Nanobody substitutions against the probable Fe(2+)-trafficking protein

The target was the probable Fe(2+)-trafficking protein from Stutzerimonas stutzeri.

Target sequence: MTRTVNCRKYNQELPGLERPPFPGQKGEDIYNNISRQAWDDWQKHQTMLINERRLNMMNAEDRKFLQGEMDKFFSGEDYAKAEGYVPPSE

Starting nanobody sequence: QVQLVESGGGMVQPGGSLRLSCAASGFKLSDSFNSWVRRAPGKGPEWVSTIGQFDKLINYADSVKGRFTISRDNAKNTLYLQMNSLKPEDTALYYCAAVLLFEGEPHWGQGTQVTVSS

In silico complex, binder last:
Amino acid sequence: MTRTVNCRKYNQELPGLERPPFPGQKGEDIYNNISRQAWDDWQKHQTMLINERRLNMMNAEDRKFLQGEMDKFFSGEDYAKAEGYVPPSE
Amino acid sequence: QVQLVESGGGMVQPGGSLRLSCAASGFKLSDSFNSWVRRAPGKGPEWVSTIGQFDKLINYADSVKGRFTISRDNAKNTLYLQMNSLKPEDTALYYCAAVLLFEGEPHWGQGTQVTVSS
């Protein structure tokens, strides 16, 4: 019943979203590659960014900032600064 | 096709109330940031209020705080602006806007006129 994806952020098979969160290629990429957990974590992070930086969604530069932060958040780079984080072995 | 249609404008006396609606089609409002913006005669656009995803981010311009309330009915895919204690300076064409983060410019409706006069 619950569909799964190989989540790009957490590098494991996890429950996915029920539908793309946006129309178009970006929405399909998230739908196919980002887990529900990762999406929910991004929603919390996005809210924090908007409030702390007082972003105005009617401002194009602020939208561009959030777009870039979403890409970084889901890429697995420079996001996981949780206590006890161990970098990937390379 | 994304479409936003505003309604509920009209003429009202100072101190009166109106409720504006914005019906959306072609996308879910809950996936977007939704704003009300107004354009008074002889003035440029003025941001009024924004409601974010999950209803957790609600902000108002100082000029309308305590008088206007933004809300969203996700089941009806409709955005609302409850306007109370209306003043003549609230006279404007009121637009709703939706921002889907990865779609360039915001989507806009055509506006609904609010006129506050004695």

Every structure and binding outcome described here was computed rather than measured.

Trial 1 made G104E in the binder's CDR3, where the glycine backbone hydrogen-bonded to target R63. The predicted effect on binding was an improvement, and the variant became the running best. Glutamate kept that bond, while binder E103 gained a backbone bond to R63 and binder Q53 bonded to the backbone of target P21. Some packing was lost elsewhere. With no new salt bridge, the benefit may have come from restraining a flexible loop.

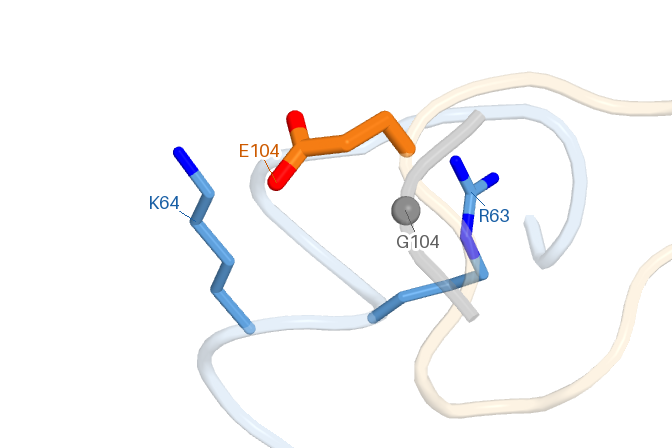
G104E beside target R63 and K64, with the old residue gray, the new one orange and target residues blue. Here and below, any dashes link polar atoms that lie close in one sampled model; the text counts only contacts that most of the models share.

Trial 2 made D31E in CDR1, lengthening an aspartate that formed a salt bridge with target R19. In the prediction, the variant looked like neither a better nor a worse binder than the running best, which stayed. Glutamate lost the bridge and only grazed target P21, F22 and P23, suggesting that this charge pair contributed little.

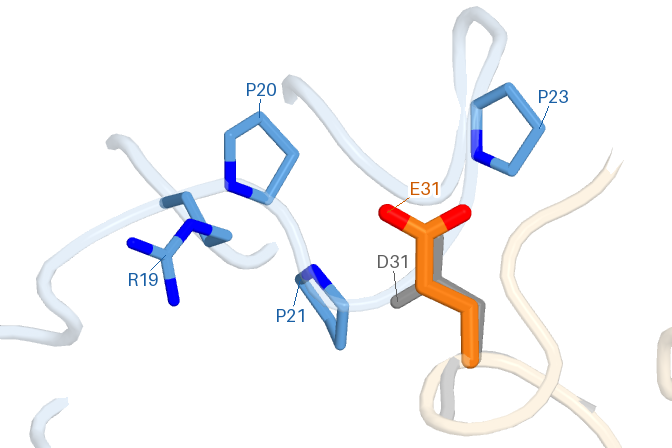
D31E with target R19, P20, P21 and P23.

Trial 3 combined F33L in CDR1 with L100Q in CDR3. The phenylalanine had rested against target Q46 and M57, and the leucine against target P23. The computed consequence for complex formation was a loss. Binder L33 kept only M57, while Q100 still lay against P23. A smaller side chain at 33 may have filled the site less well, but either substitution could have been responsible.

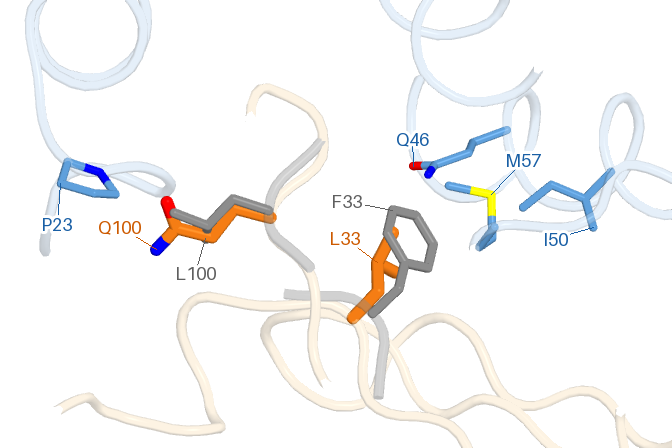
F33L and L100Q with target P23, Q46, I50 and M57.

Trial 4 made N59L in CDR2, replacing an asparagine hydrogen-bonded to target N51. For predicted binding it was probably a wash, and the running best was retained. Leucine could not make the bond and merely brushed target I50 and N51. The bond may have been worth little more than the bonds to water that it replaced.

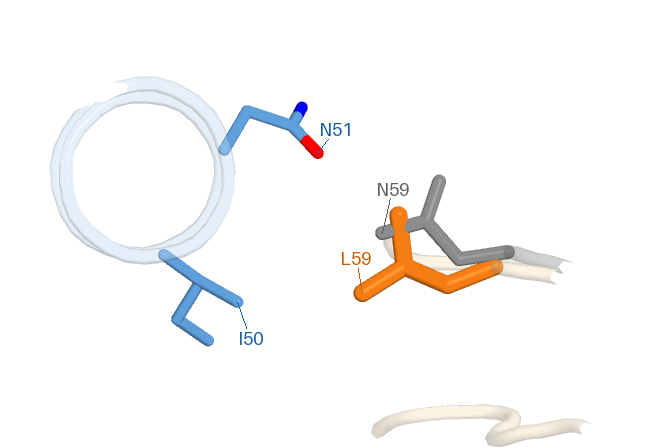
N59L beside target I50 and N51.

Trial 5 made E103Q in CDR3, at a residue whose backbone bonded to target R63. As modelled, the variant looked like a worse binder than the running best. Glutamine lost the bond and scarcely reached target P23 and R63, while binder Q53 switched its hydrogen bond from target P21 to Q46. The negative charge may have helped hold the loop near the arginine even without a salt bridge.

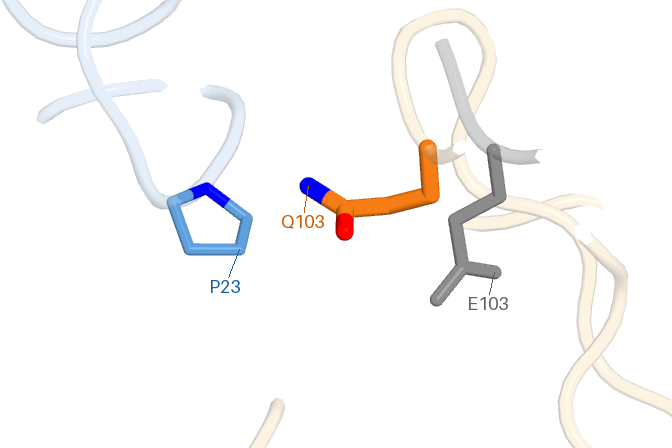
E103Q beside target P23.

Trial 6 made L100G, removing a CDR3 side chain that lay against target P23. The predicted consequence for complex formation was a gain, and L100G joined G104E in the running best. Glycine itself only skimmed target R63, but binder V99 regained contact with target M57, and framework W108 with target M58. Less bulk or greater backbone freedom probably let the loop settle against these methionines.

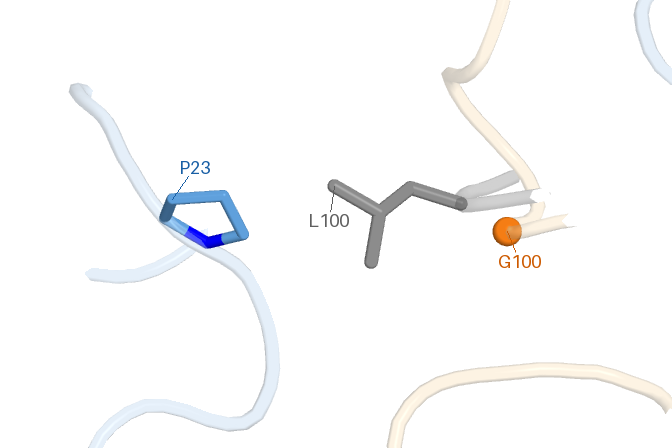
L100G beside target P23.

Trial 7 paired F33Y with L57N in CDR2. Binder F33 had been packed against target I50 and M57, while L57 lightly touched target T47. The prediction was a probable impairment of binding. Tyrosine kept M57 and hydrogen-bonded to target Q46 but left I50, and asparagine bonded to T47 and contacted I50. The new bonds may not have repaid the cost of stripping water from polar groups, though neither substitution was tested alone.

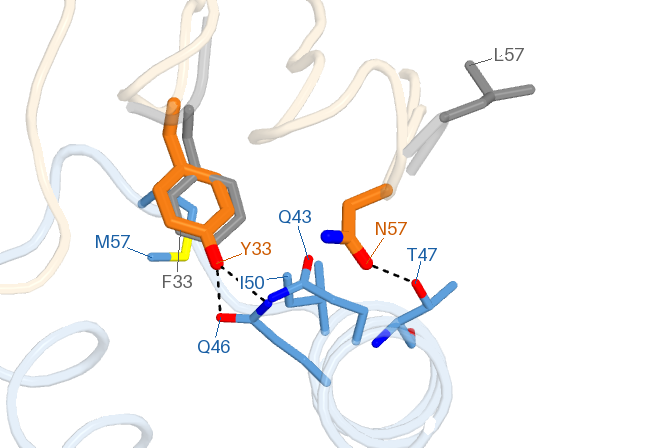
F33Y and L57N with target Q43, Q46, T47, I50 and M57.

Trial 8 combined I58H in CDR2 with L101H in CDR3. The isoleucine had contacted target T47 and I50, with a backbone bond to N51. The leucine had sat among target F22, R63, L66 and Q67, with a backbone bond to Q67. The variant was predicted to be a far worse binder than the running best. Binder H58 made no lasting contact, and H101 kept only F22. Polar rings apparently substituted poorly for aliphatic side chains, although the share of each was unresolved.

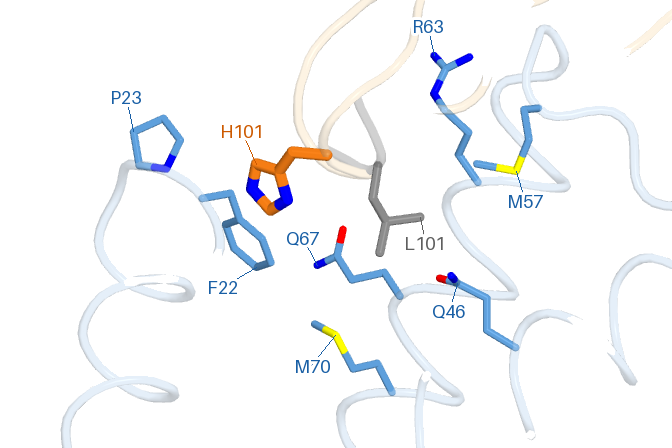
L101H among target residues including F22, R63, Q67 and M70.

Trial 9 made L101V alone, shortening the leucine that lay among target F22, R63, L66 and Q67. The expected consequence for complex formation was a loss. Valine retained L66, Q67 and the backbone bond but no longer reached F22 or R63. Hydrophobic character alone seemed insufficient here without leucine's length.

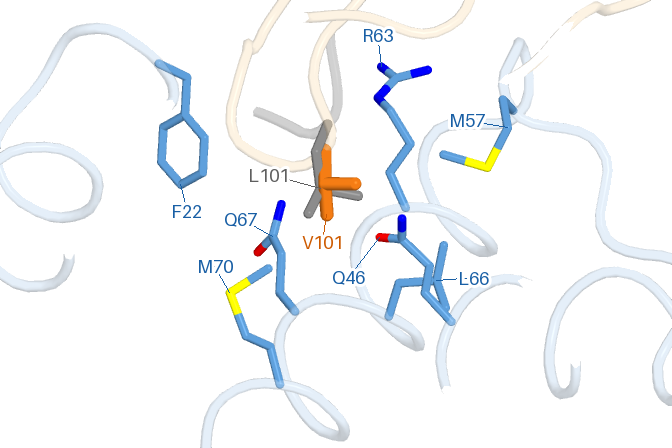
L101V among target residues including F22, R63, L66 and Q67.

Trial 10 made S35A in CDR1, where serine had only glancing contact with target M58. The computed effect on binding was a large impairment. Alanine packed against M58, while binder V99 lost target M57. These small shifts did not explain the size of the loss. The serine hydroxyl may have supported the nanobody's own structure.

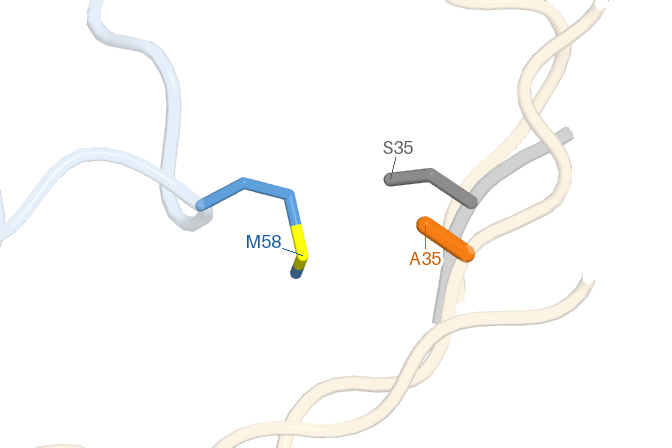
S35A beside target M58.

Trial 11 made P106D in CDR3, replacing a proline that rested on target M58. In the model, this variant looked like a much worse binder than the running best. Aspartate formed a salt bridge with target R63, but the M58 contact disappeared, as did the backbone bond from binder E104 to R63. The charge pair probably could not replace proline's nonpolar surface and its restraint on the loop.

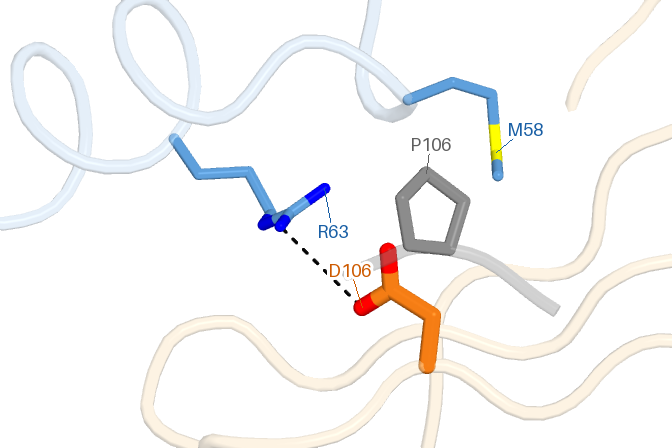
P106D with target M58 and R63.

Trial 12 made L101D, putting a charge in place of the leucine that contacted target F22, R63, L66 and Q67. The predicted consequence for complex formation was a large loss. No reliable bound arrangement emerged, so new contacts could not be assigned. Burying a short carboxylate in a largely nonpolar site was the likely cost, consistent with the need for hydrophobic reach suggested by valine.

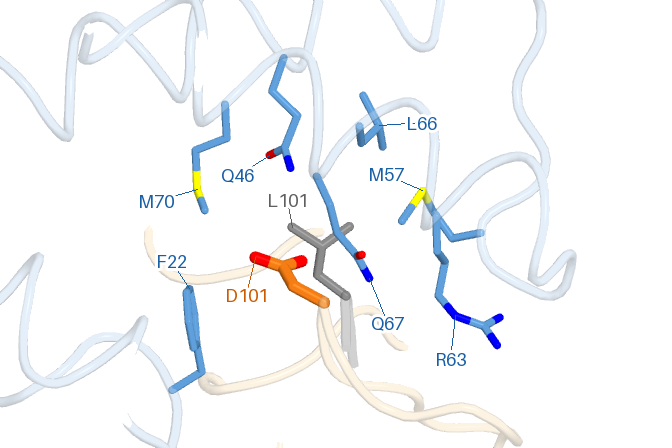
L101D with target residues including F22, R63, L66 and Q67.

Trial 13 paired F54N in CDR2 with E104D. The phenylalanine had leaned on target W39 and Q43, and the glutamate backbone had bonded to target R63. Predicted binding improved, and both substitutions entered the running best alongside L100G. Binder N54 hydrogen-bonded to Q43, and D104 kept the backbone bond. Binder D31 gained contact with target F22 and P23, while binder V99 and L101 lost target M57 and F22, respectively. A small amide may have suited Q43 better than a ring did, but the credit could not be divided.

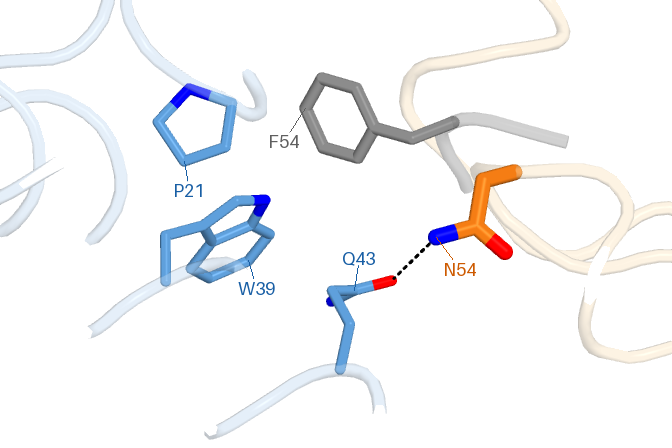
F54N with target P21, W39 and Q43.

Trial 14 made F102M in CDR3, where the ring touched target F22, K26, Q67 and M70. The variant looked like a worse binder than the running best in the prediction. Methionine kept F22, K26 and Q67 but lost M70, which binder L101 picked up, and contacts shifted at binder D31 and Q53. A flexible chain probably filled this site less firmly than a broad, rigid ring.

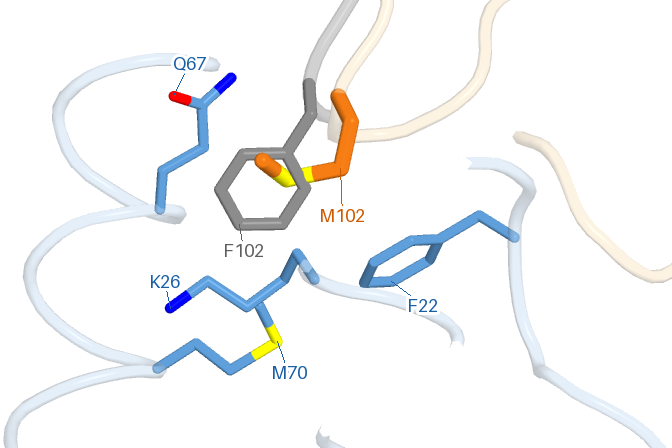
F102M with target F22, K26, Q67 and M70.

Trial 15 made F33L on its own, at a ring that now contacted target Q46, I50 and M57. The computed consequence for complex formation was a large loss. The binder could not be placed on the target with confidence. This suggested that position 33 needed the ring's size and shape, and it agreed in direction with trial 3, although the backgrounds differed.

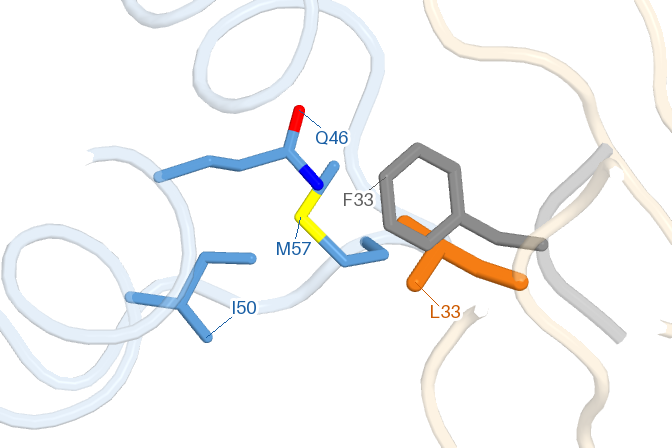
F33L with target Q46, I50 and M57.

Trial 16 made L57Y, enlarging a CDR2 residue that lay against target I50. The expected effect on binding was a severe impairment. Tyrosine touched target T47 and N51 as well as I50, so its contacts alone did not explain the result. Its bulk or its hydroxyl may have been hard to accommodate against this helix.

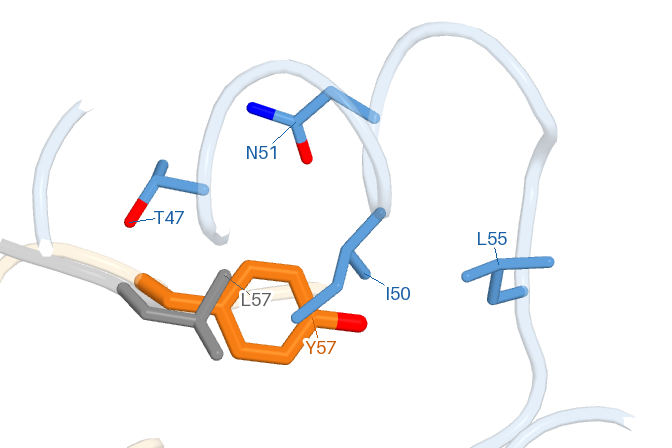
L57Y with target T47, I50, N51 and L55.

Trial 17 combined S32N in CDR1 with L57N. The serine had no persistent target contact, and the leucine rested on target I50. The variant was modelled as a far worse binder than the running best. Binder N32 remained unengaged, while N57 bonded to target T47 and packed against T47 and I50. Binder F33, Q53 and N59 lost their respective contacts with target Q46, P21 and N51. L57N had also appeared in the loss in trial 7, hinting that polarity was unwelcome there, but S32N could have disturbed its own loop.

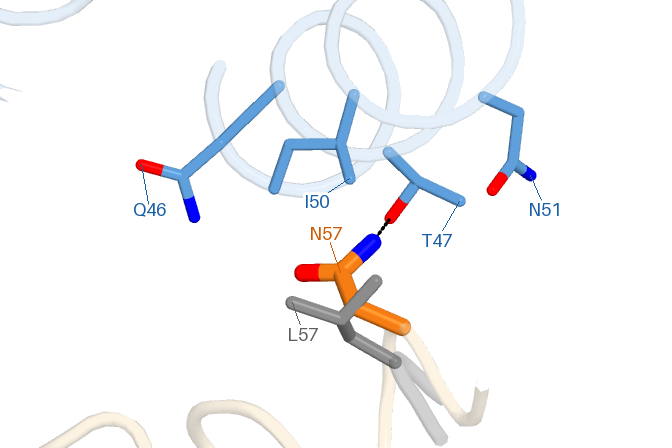
L57N with target Q46, T47, I50 and N51.

Trial 18 paired Q53M with N54D in CDR2. The glutamine had hydrogen-bonded to the backbone of target P21, and the asparagine to target Q43. The predicted consequence for complex formation was a loss. Methionine settled against target W39, and aspartate hardly reached Q43. Giving up the hydrogen bonds probably outweighed the new packing, though the substitutions were not separated.

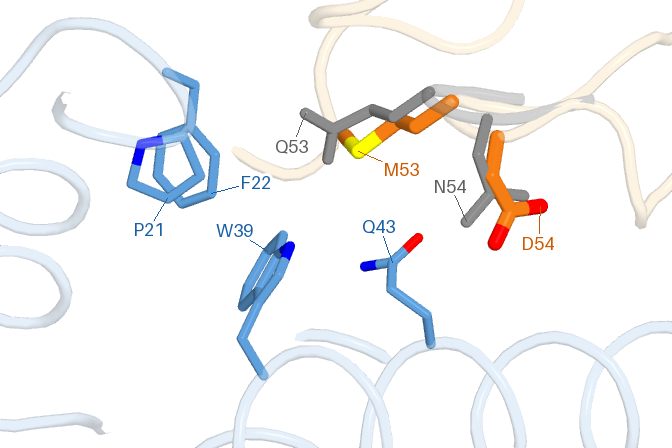
Q53M and N54D with target P21, F22, W39 and Q43.

The best design overall came from trial 13 and differed from the start by F54N, L100G and G104D. It was predicted to bind far better than the starting nanobody, and its interface was modelled with confidence.

Final sequence: QVQLVESGGGMVQPGGSLRLSCAASGFKLSDSFNSWVRRAPGKGPEWVSTIGQNDKLINYADSVKGRFTISRDNAKNTLYLQMNSLKPEDTALYYCAAVGLFEDEPHWGQGTQVTVSS

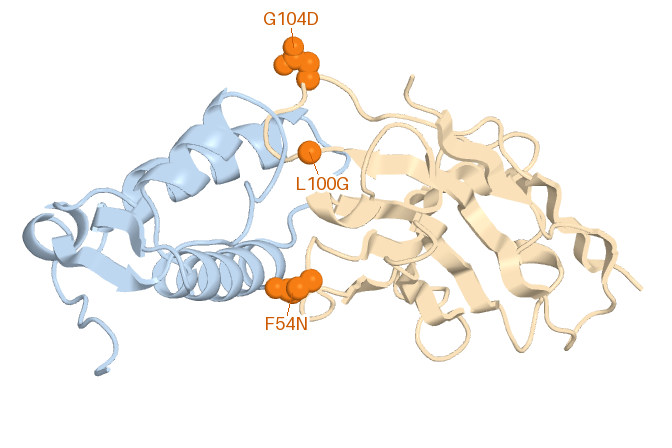
The whole final complex, with the target pale blue, the binder pale orange and side chains that differ from the start as orange spheres.

The predictions favored an interface carried by closely fitted nonpolar side chains. On the binder, that meant phenylalanine at 33 against target Q46, I50 and M57, leucine at 101 against target R63, L66 and Q67, and phenylalanine at 102 against target F22, K26, Q67 and M70. They also favored leucine at 57 on target I50, and proline at 106 and serine at 35 beside target M58.

Around that core, the preferred binder had glycine at 100 and acidic residues at 103 and 104, whose backbones bonded to target R63. Neutral amides at 53 and 54 suited target P21 and Q43, though that evidence came from paired substitutions. Binder positions 31 and 59 each tolerated the replacement tried.

The predictions argued against shortening or charging binder L101, removing the rings at 33 and 102, putting tyrosine at 57, or dropping the hydroxyl at 35 or the charge at 103. A new hydrogen bond or salt bridge was no guarantee of better predicted binding, particularly where it came at the expense of a well-fitted nonpolar contact.